Mutating a minibinder against a bdelloid proteasome activator subunit 4 sequence

Target sequence: MTFIAGVLGLCAIVLSSPYDIPTHVPDALMLLCEHLDDPDLIQKSIKQCLSEFRRTHHDSWHEHRERFTQDQLTILADALVSHNYYI

Starting binder, 94 residues: QKKKKKKINLLDILAFFNEIGKTKLSFKDTDVEAEESPDTIKLEKLYEEIEKIIKKYEKDKNGDVIEIDEKDLEILFSKIIEYSALLLKIAKNQ

Computed backbone of the complex, before any changes:
Amino acid sequence: MTFIAGVLGLCAIVLSSPYDIPTHVPDALMLLCEHLDDPDLIQKSIKQCLSEFRRTHHDSWHEHRERFTQDQLTILADALVSHNYYI
Amino acid sequence: QKKKKKKINLLDILAFFNEIGKTKLSFKDTDVEAEESPDTIKLEKLYEEIEKIIKKYEKDKNGDVIEIDEKDLEILFSKIIEYSALLLKIAKNQ
């Protein structure tokens, strides 16, 4: 219960502005990425959030990526590739 | 710079807020020791700060969307992150 609530809060921030990157959204994404190793429903919730974030921010990504540090971009790219099971 | 007000969708934030409200009640019902934890005290303070901002804007919703001052948005997200990070820390410690 406690663990899923923590993930819900981070996902809520990330998904609240589908075409913008408000302050702290990159921080929320980094915390979500730290927990992608979890082997249960939590991992699925994080993957769904990251997938939705990618969908809503893809078209203007060149503008959005300026809100992130290079290290954050590397972590995010890695998380999306490693945990999508590549189709 | 950017506009002072931002439009955000409050749907998932309200779901989170309702869920942590349930968790807060569950702590009180299950074990006396949880009430004296420094982490529990911190969570209660963060909950009140989150609640204050949500209550300020909740009545002005247009569907699920609000227009929120950028300063309030920064504080809200900071407090939600602090709350969520503390929950994840607690879960990791078993």

The target comes from a Bdelloidea protein annotated as containing a proteasome activator complex subunit 4 C-terminal domain, and may be just one domain of it. The site follows a largely nonpolar target helix from T2 to S16, continues through a loop bearing D20, P22, T23 and H24, and takes in a further helical stretch that includes A28 and H35. The binder meets it with strand 1 (K6, I8, N9), helix 1 (D12 to E19) and helix 4 (L73 to A91).

Nothing here has been assayed; all structures and effects on binding are model predictions. Each round mutates the template, the best design so far. Residues belong to the binder unless marked as the target's.

Round 1 modifies the binder through K6->R, I8->Q and D12->K, and its predicted affinity falls sharply. R6 keeps the positive charge of K6 but not its salt bridge to target D20. Q8 gives up the contact I8 makes with target S16, and K12 leaves target A12. With all three positions weakened, no single one can be blamed.

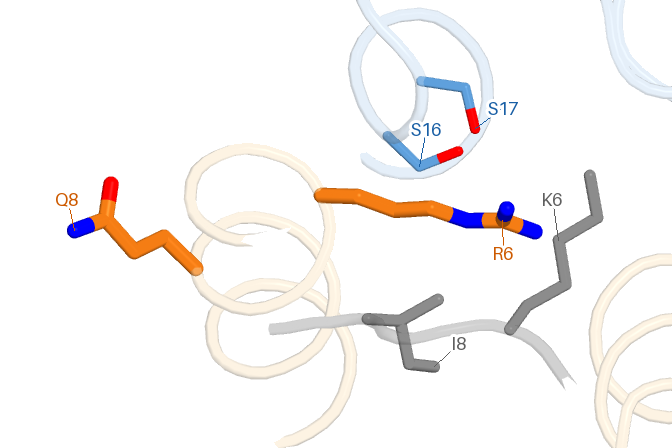
K6->R and I8->Q near target S16 and S17, with the old binder laid onto the new pose, old side chains in gray, new ones in orange and target residues in blue. Only one of the repeated predictions is pictured each time, with dashes for its possible hydrogen bonds; the description keeps to bonds found in a majority of the models.

Round 2, F16->H and L88->S: predicted binding deteriorates greatly versus the template. F16 lies over target L8 and G9, whereas the smaller, more polar histidine reaches only L8. S88 hydrogen-bonds to target H35 but loses target G6. The pose shifts, and the backbone hydrogen bond between N9 and target S16 breaks.

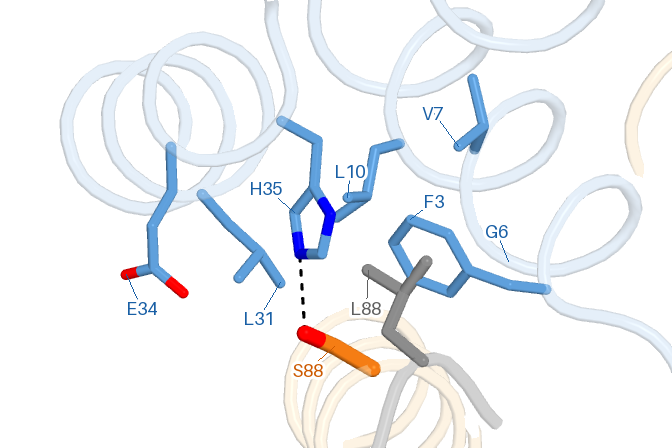
L88->S among target F3, G6, E34 and H35.

In round 3, the predicted affinity of the N9->S, I13->R, L88->I variant is far below the template's. The model cannot place it reliably, so its contacts are unknown. One plausible cause is that arginine puts a long, charged side chain where the binder's I13 rests against the nonpolar target A12.

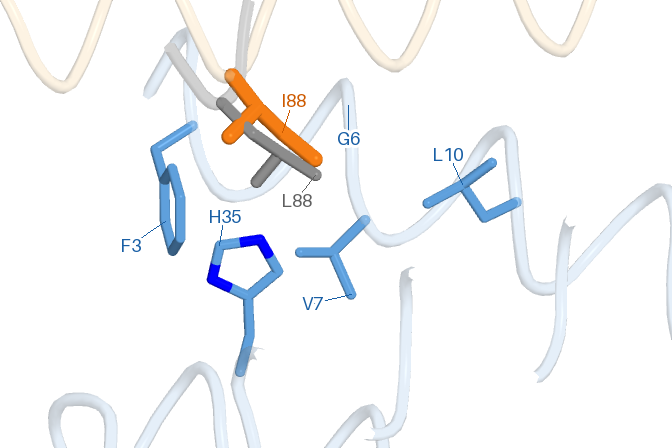
L88->I with target F3, G6 and H35.

Round 4 introduces E19->Q and I80->F, and modelled affinity drops steeply. Q19 no longer holds target L8. F80 covers target G9 and I13 as the isoleucine does, but I8 and N9 stop packing against target S16, and L73 leaves target P22. The bulky ring may disturb how the binder sits.

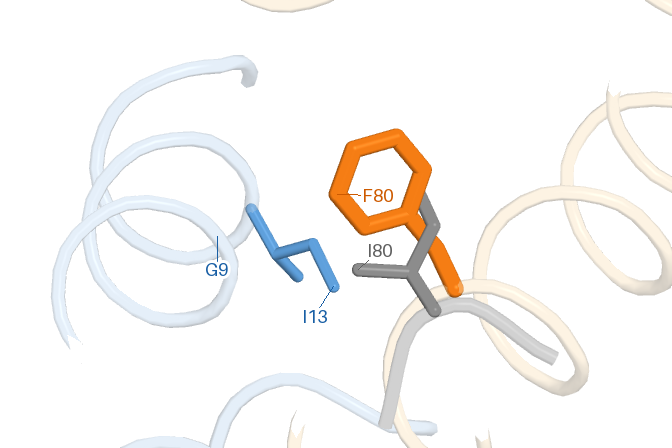
I80->F beside target G9 and I13.

Round 5, K7->F and F77->V: predicted binding weakens. Position 7, on strand 1, only grazes the target with either residue. F77 spans target I13, P22, H24 and V25, while valine reaches only I13, and L73 and E74 also let go of the target loop. The missing ring is the likelier cause.

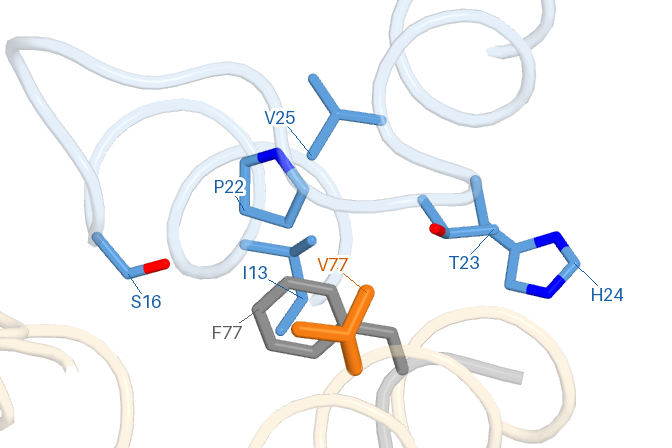
F77->V with target I13, P22, H24 and V25.

In round 6, the E19->D, I80->N variant is expected to bind far more weakly than the template. The shorter D19 loses target L8. N80 keeps target I13 but not G9, and brings a polar amide to a surface with no polar side chain to pair with, which is probably costly.

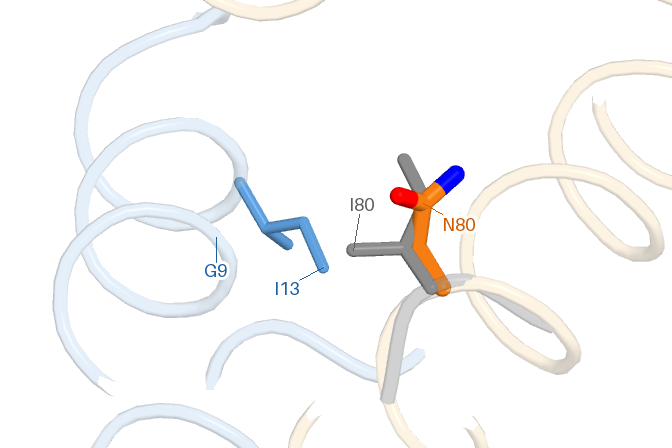
I80->N beside target G9 and I13.

Round 7 alters the binder through D12->P and F77->K, and predicted affinity falls a long way. P12 keeps target A12 and adds L15. K77, like valine, retains only target I13, and the bridge from K6 to target D20 is lost. A flexible, charged chain appears a poor substitute for a ring between the target's helix and loop.

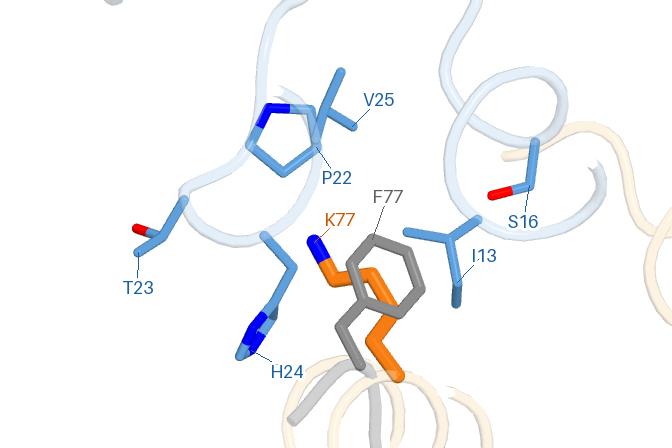
F77->K with target I13, P22, H24 and V25.

Round 8, L73->Y and I81->P: computed binding declines against the template. Y73 meets target P22 much as leucine does. P81 keeps target I13 and H24 but loses A28, and the K6 salt bridge again disappears. Proline lacks the backbone NH that a helix interior needs, so it may distort helix 4.

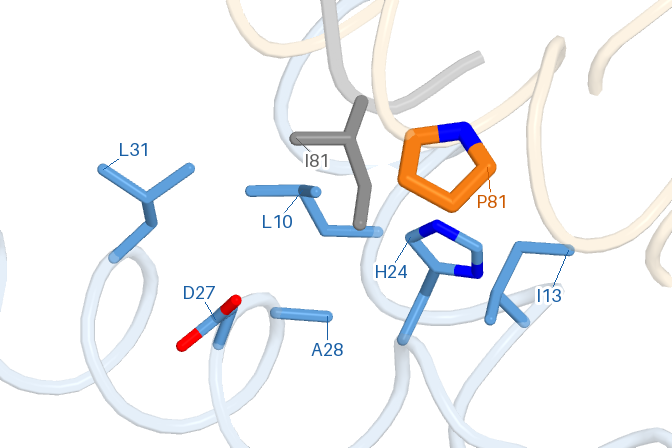
I81->P near target I13, H24 and A28.

In round 9, the D12->P, E74->L, L88->I variant has about the same predicted affinity as the template, which is retained. P12 again adds target L15, L74 stays on target T23, and I88 keeps the leucine's partners, target F3, G6 and H35. That P12 and I88 are tolerated here points toward K77 in round 7, and S9 or R13 in round 3, as the sources of those losses.

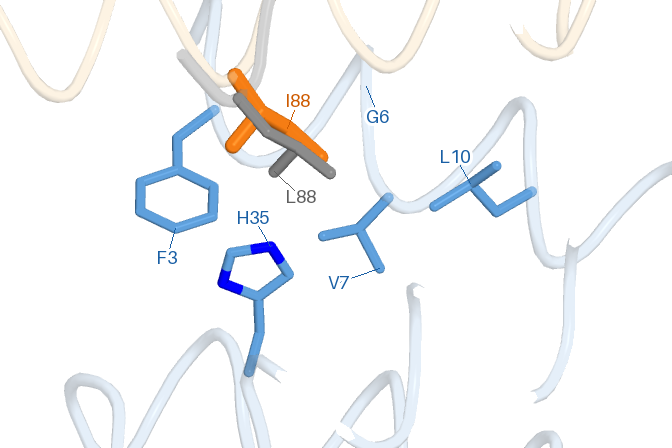
L88->I facing target F3, G6 and H35.

Round 10 changes the binder through F77->Y and L88->E, and its predicted affinity rises. Y77 keeps the ring's contacts with target I13, P22, H24 and V25, and adds hydrogen bonds to target S16, S17 and the backbone of I13. E88 gives up target G6 but stays against F3 and hydrogen-bonds to H35, despite the nearby like charge of target E34. Either mutation may contribute, as both add polar bonds while keeping most of the packing. The pair is carried into the new template.

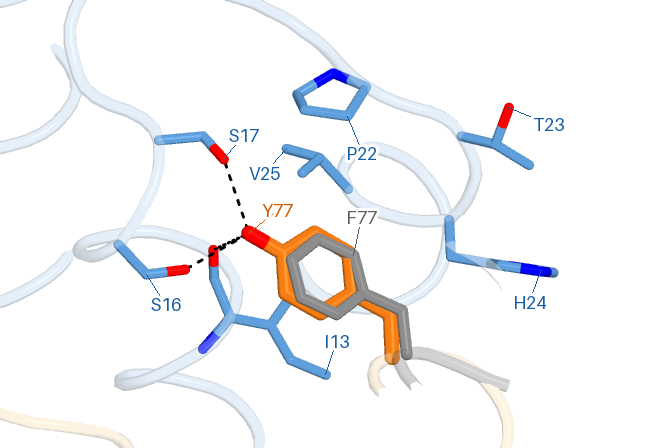
F77->Y among target I13, S16, S17, P22, H24 and V25.

Round 11, I80->M and E88->K: predicted binding worsens greatly versus the new template, and no dependable pose emerges. The template's I80 covers target G9 and I13, and its E88 bonds to target H35. Lysine might be expected to suit target E34, but it cannot accept a hydrogen bond from histidine. Neither effect can be checked without a pose.

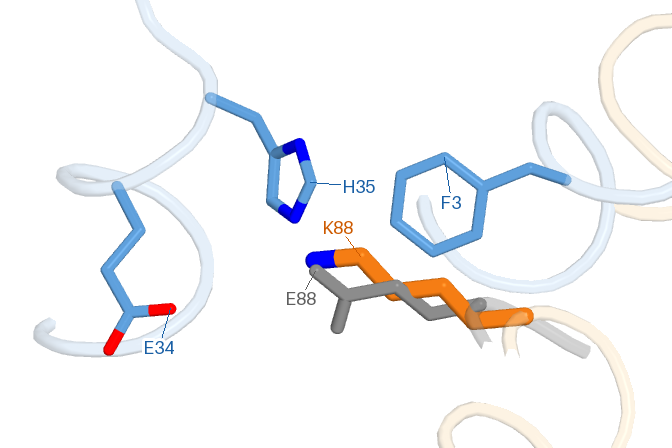
E88->K near target F3, E34 and H35, with the variant laid onto the earlier design's pose.

In round 12, the modelled affinity of the F16->L, L73->N, L87->N variant is much lower than the template's. Its placement is too uncertain to show contacts. The mutations remove the ring covering target A5, L8 and G9 and put amides in place of the leucines touching target P22 and A5, so lost hydrophobic packing is a reasonable inference.

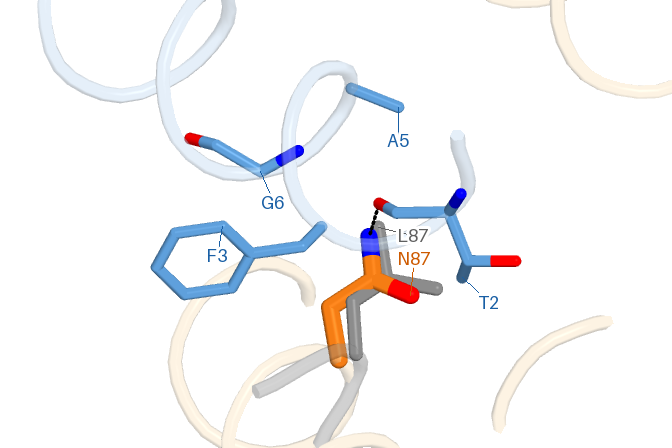
L87->N near target T2, F3, A5 and G6.

Round 13 brings in E74->Q and E88->Q, and predicted affinity falls. Q74 still touches target T23, and Q88 keeps target F3 and the hydrogen bond to H35 while removing the like charge beside E34. The contacts do not explain the decline.

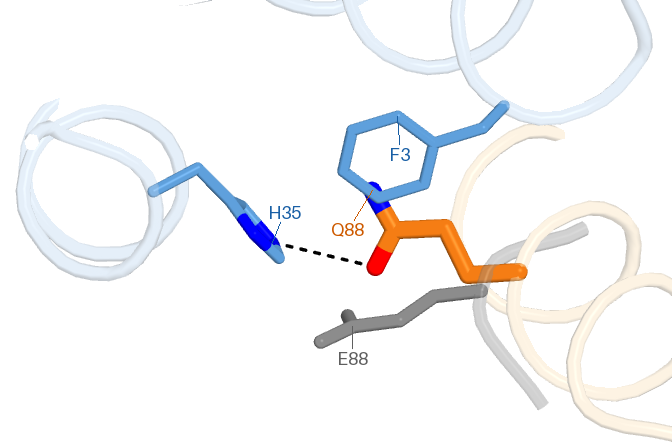
E88->Q with target F3 and H35.

Round 14, K6->V and F16->M: expected binding is far poorer than the template's. Valine cannot form the salt bridge to target D20. M16 keeps target L8 and G9 but loses A5, and Y77 loses target V25 and its bond to S17. A flat ring may cover the small residues of this target helix better than a flexible chain, though the lost bridge could matter as much.

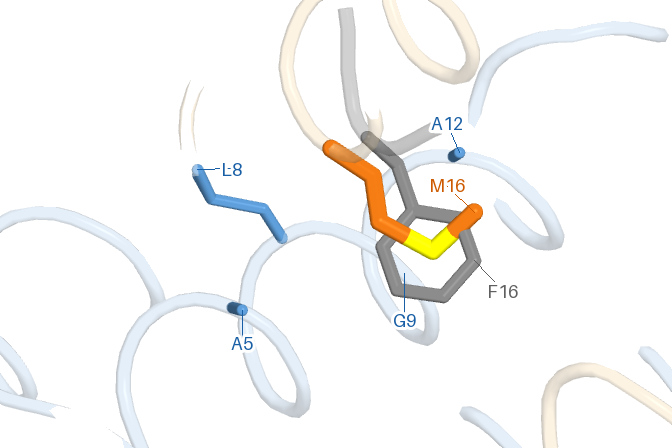
F16->M over target A5, L8, G9 and A12.

In round 15, the D12->S, S84->F, E88->Q variant is predicted to bind about as well as the template, and is not adopted. S12 keeps target A12 but loses L15, and Q88 still bonds to target H35. F84 trades the serine's hydrogen bond to the backbone of target G6 for wider packing, adding target F3 and L31 to G6 and L10. There seems to be room for a ring here, with gains and losses possibly cancelling.

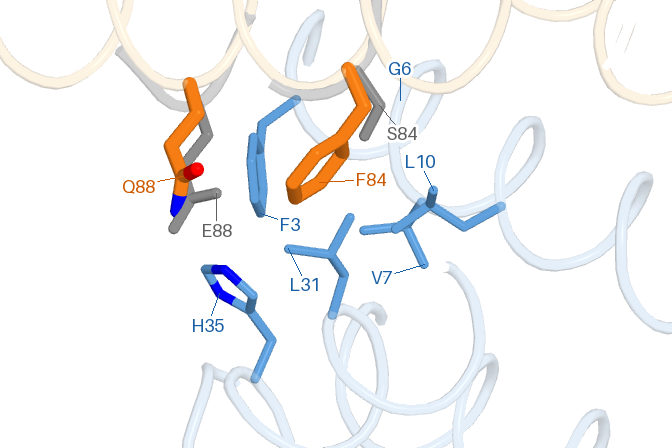
S84->F and E88->Q among target F3, G6, L10, L31 and H35.

Round 16 modifies the binder through D12->P, S78->G and I80->M, and predicted affinity rises. P12 touches target S16 as well as A12 and L15; its nonpolar ring plausibly suits this patch, and proline is often tolerated near the start of a helix. G78 nearly loses target H24, but the backbone of E74 now hydrogen-bonds to that residue, perhaps because glycine permits a closer approach. M80 keeps target I13 but not G9, and K7 gains target Y19.

The credit cannot be divided, and all three mutations enter the template. The presence of M80 here makes K88 the likelier culprit in round 11.

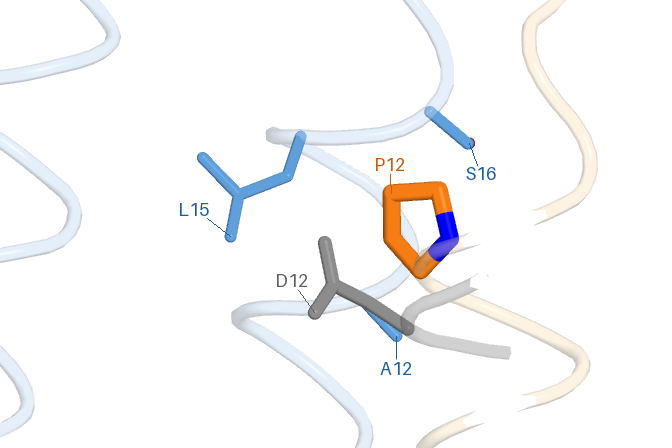
D12->P beside target A12, L15 and S16.

Round 17, D69->T, Y77->L and I81->L: predicted binding slips below the template's. Position 69, on strand 2, makes no lasting contact either way. L77 keeps target I13, P22 and H24 but loses V25 and the hydrogen bond to S16, while L81 exchanges target H24 for I13 and A28. The decline fits the earlier losses seen when position 77 lacks a ring.

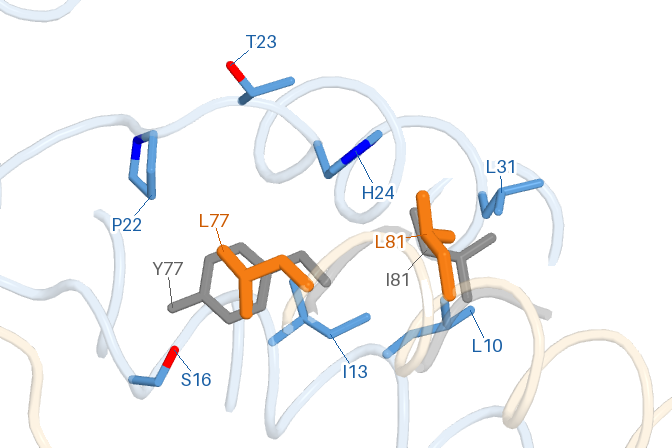
Y77->L and I81->L with target I13, S16, P22 and H24.

In round 18, the I13->V, E88->M, A91->G variant shows about the same computed affinity as the template, which stays. The shorter V13 only brushes target S16, and G91 all but leaves target T2 and F3. M88 replaces the hydrogen bond to target H35 with packing against target F3, G6, L10 and H35, which may offset those losses.

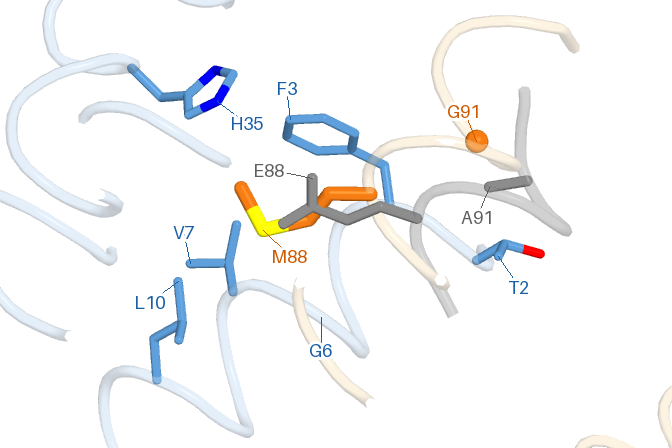
E88->M and A91->G near target T2, F3, G6, L10 and H35.

The best design overall is that of round 16, which carries D12->P, F77->Y, S78->G, I80->M and L88->E. It is predicted to bind better than the starting design, and its interface is modelled with confidence.

Final sequence: QKKKKKKINLLPILAFFNEIGKTKLSFKDTDVEAEESPDTIKLEKLYEEIEKIIKKYEKDKNGDVIEIDEKDLEILYGKMIEYSALLEKIAKNQ

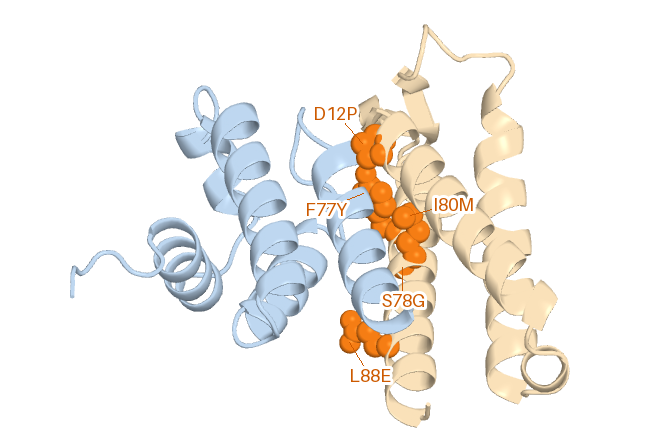
The whole final complex, with the target in pale blue, the binder in pale orange and the side chains that differ from the start as orange spheres.

Because mutations are always combined, preferences at single positions remain inferences. The predictions favor an aromatic residue at binder position 77, bridging target I13 and the P22 to V25 stretch, preferably tyrosine with its hydrogen bond to target S16. They also favor F16 over target L8 and G9, K6 paired with target D20, and a backbone bond from position 9 to target S16. Around these, they favor proline at 12, glycine at 78 together with methionine at 80, and aliphatic side chains at 13, 81 and 87. Position 84 accommodates serine or phenylalanine against target G6 and L10. Position 88, by target H35, holds glutamate in the best design but also accepts isoleucine or methionine.

The predictions disfavor variants that remove the ring at 16 or 77, replace K6 or E19, or place a positive charge at 12, 13, 77 or 88. They likewise disfavor those with phenylalanine or asparagine at 80, asparagine at 73 and 87, or proline at 81 within helix 4. On this target they reward continuous nonpolar cover of the first helix, with polar groups placed where target S16, D20, H24 and H35 can pair with them.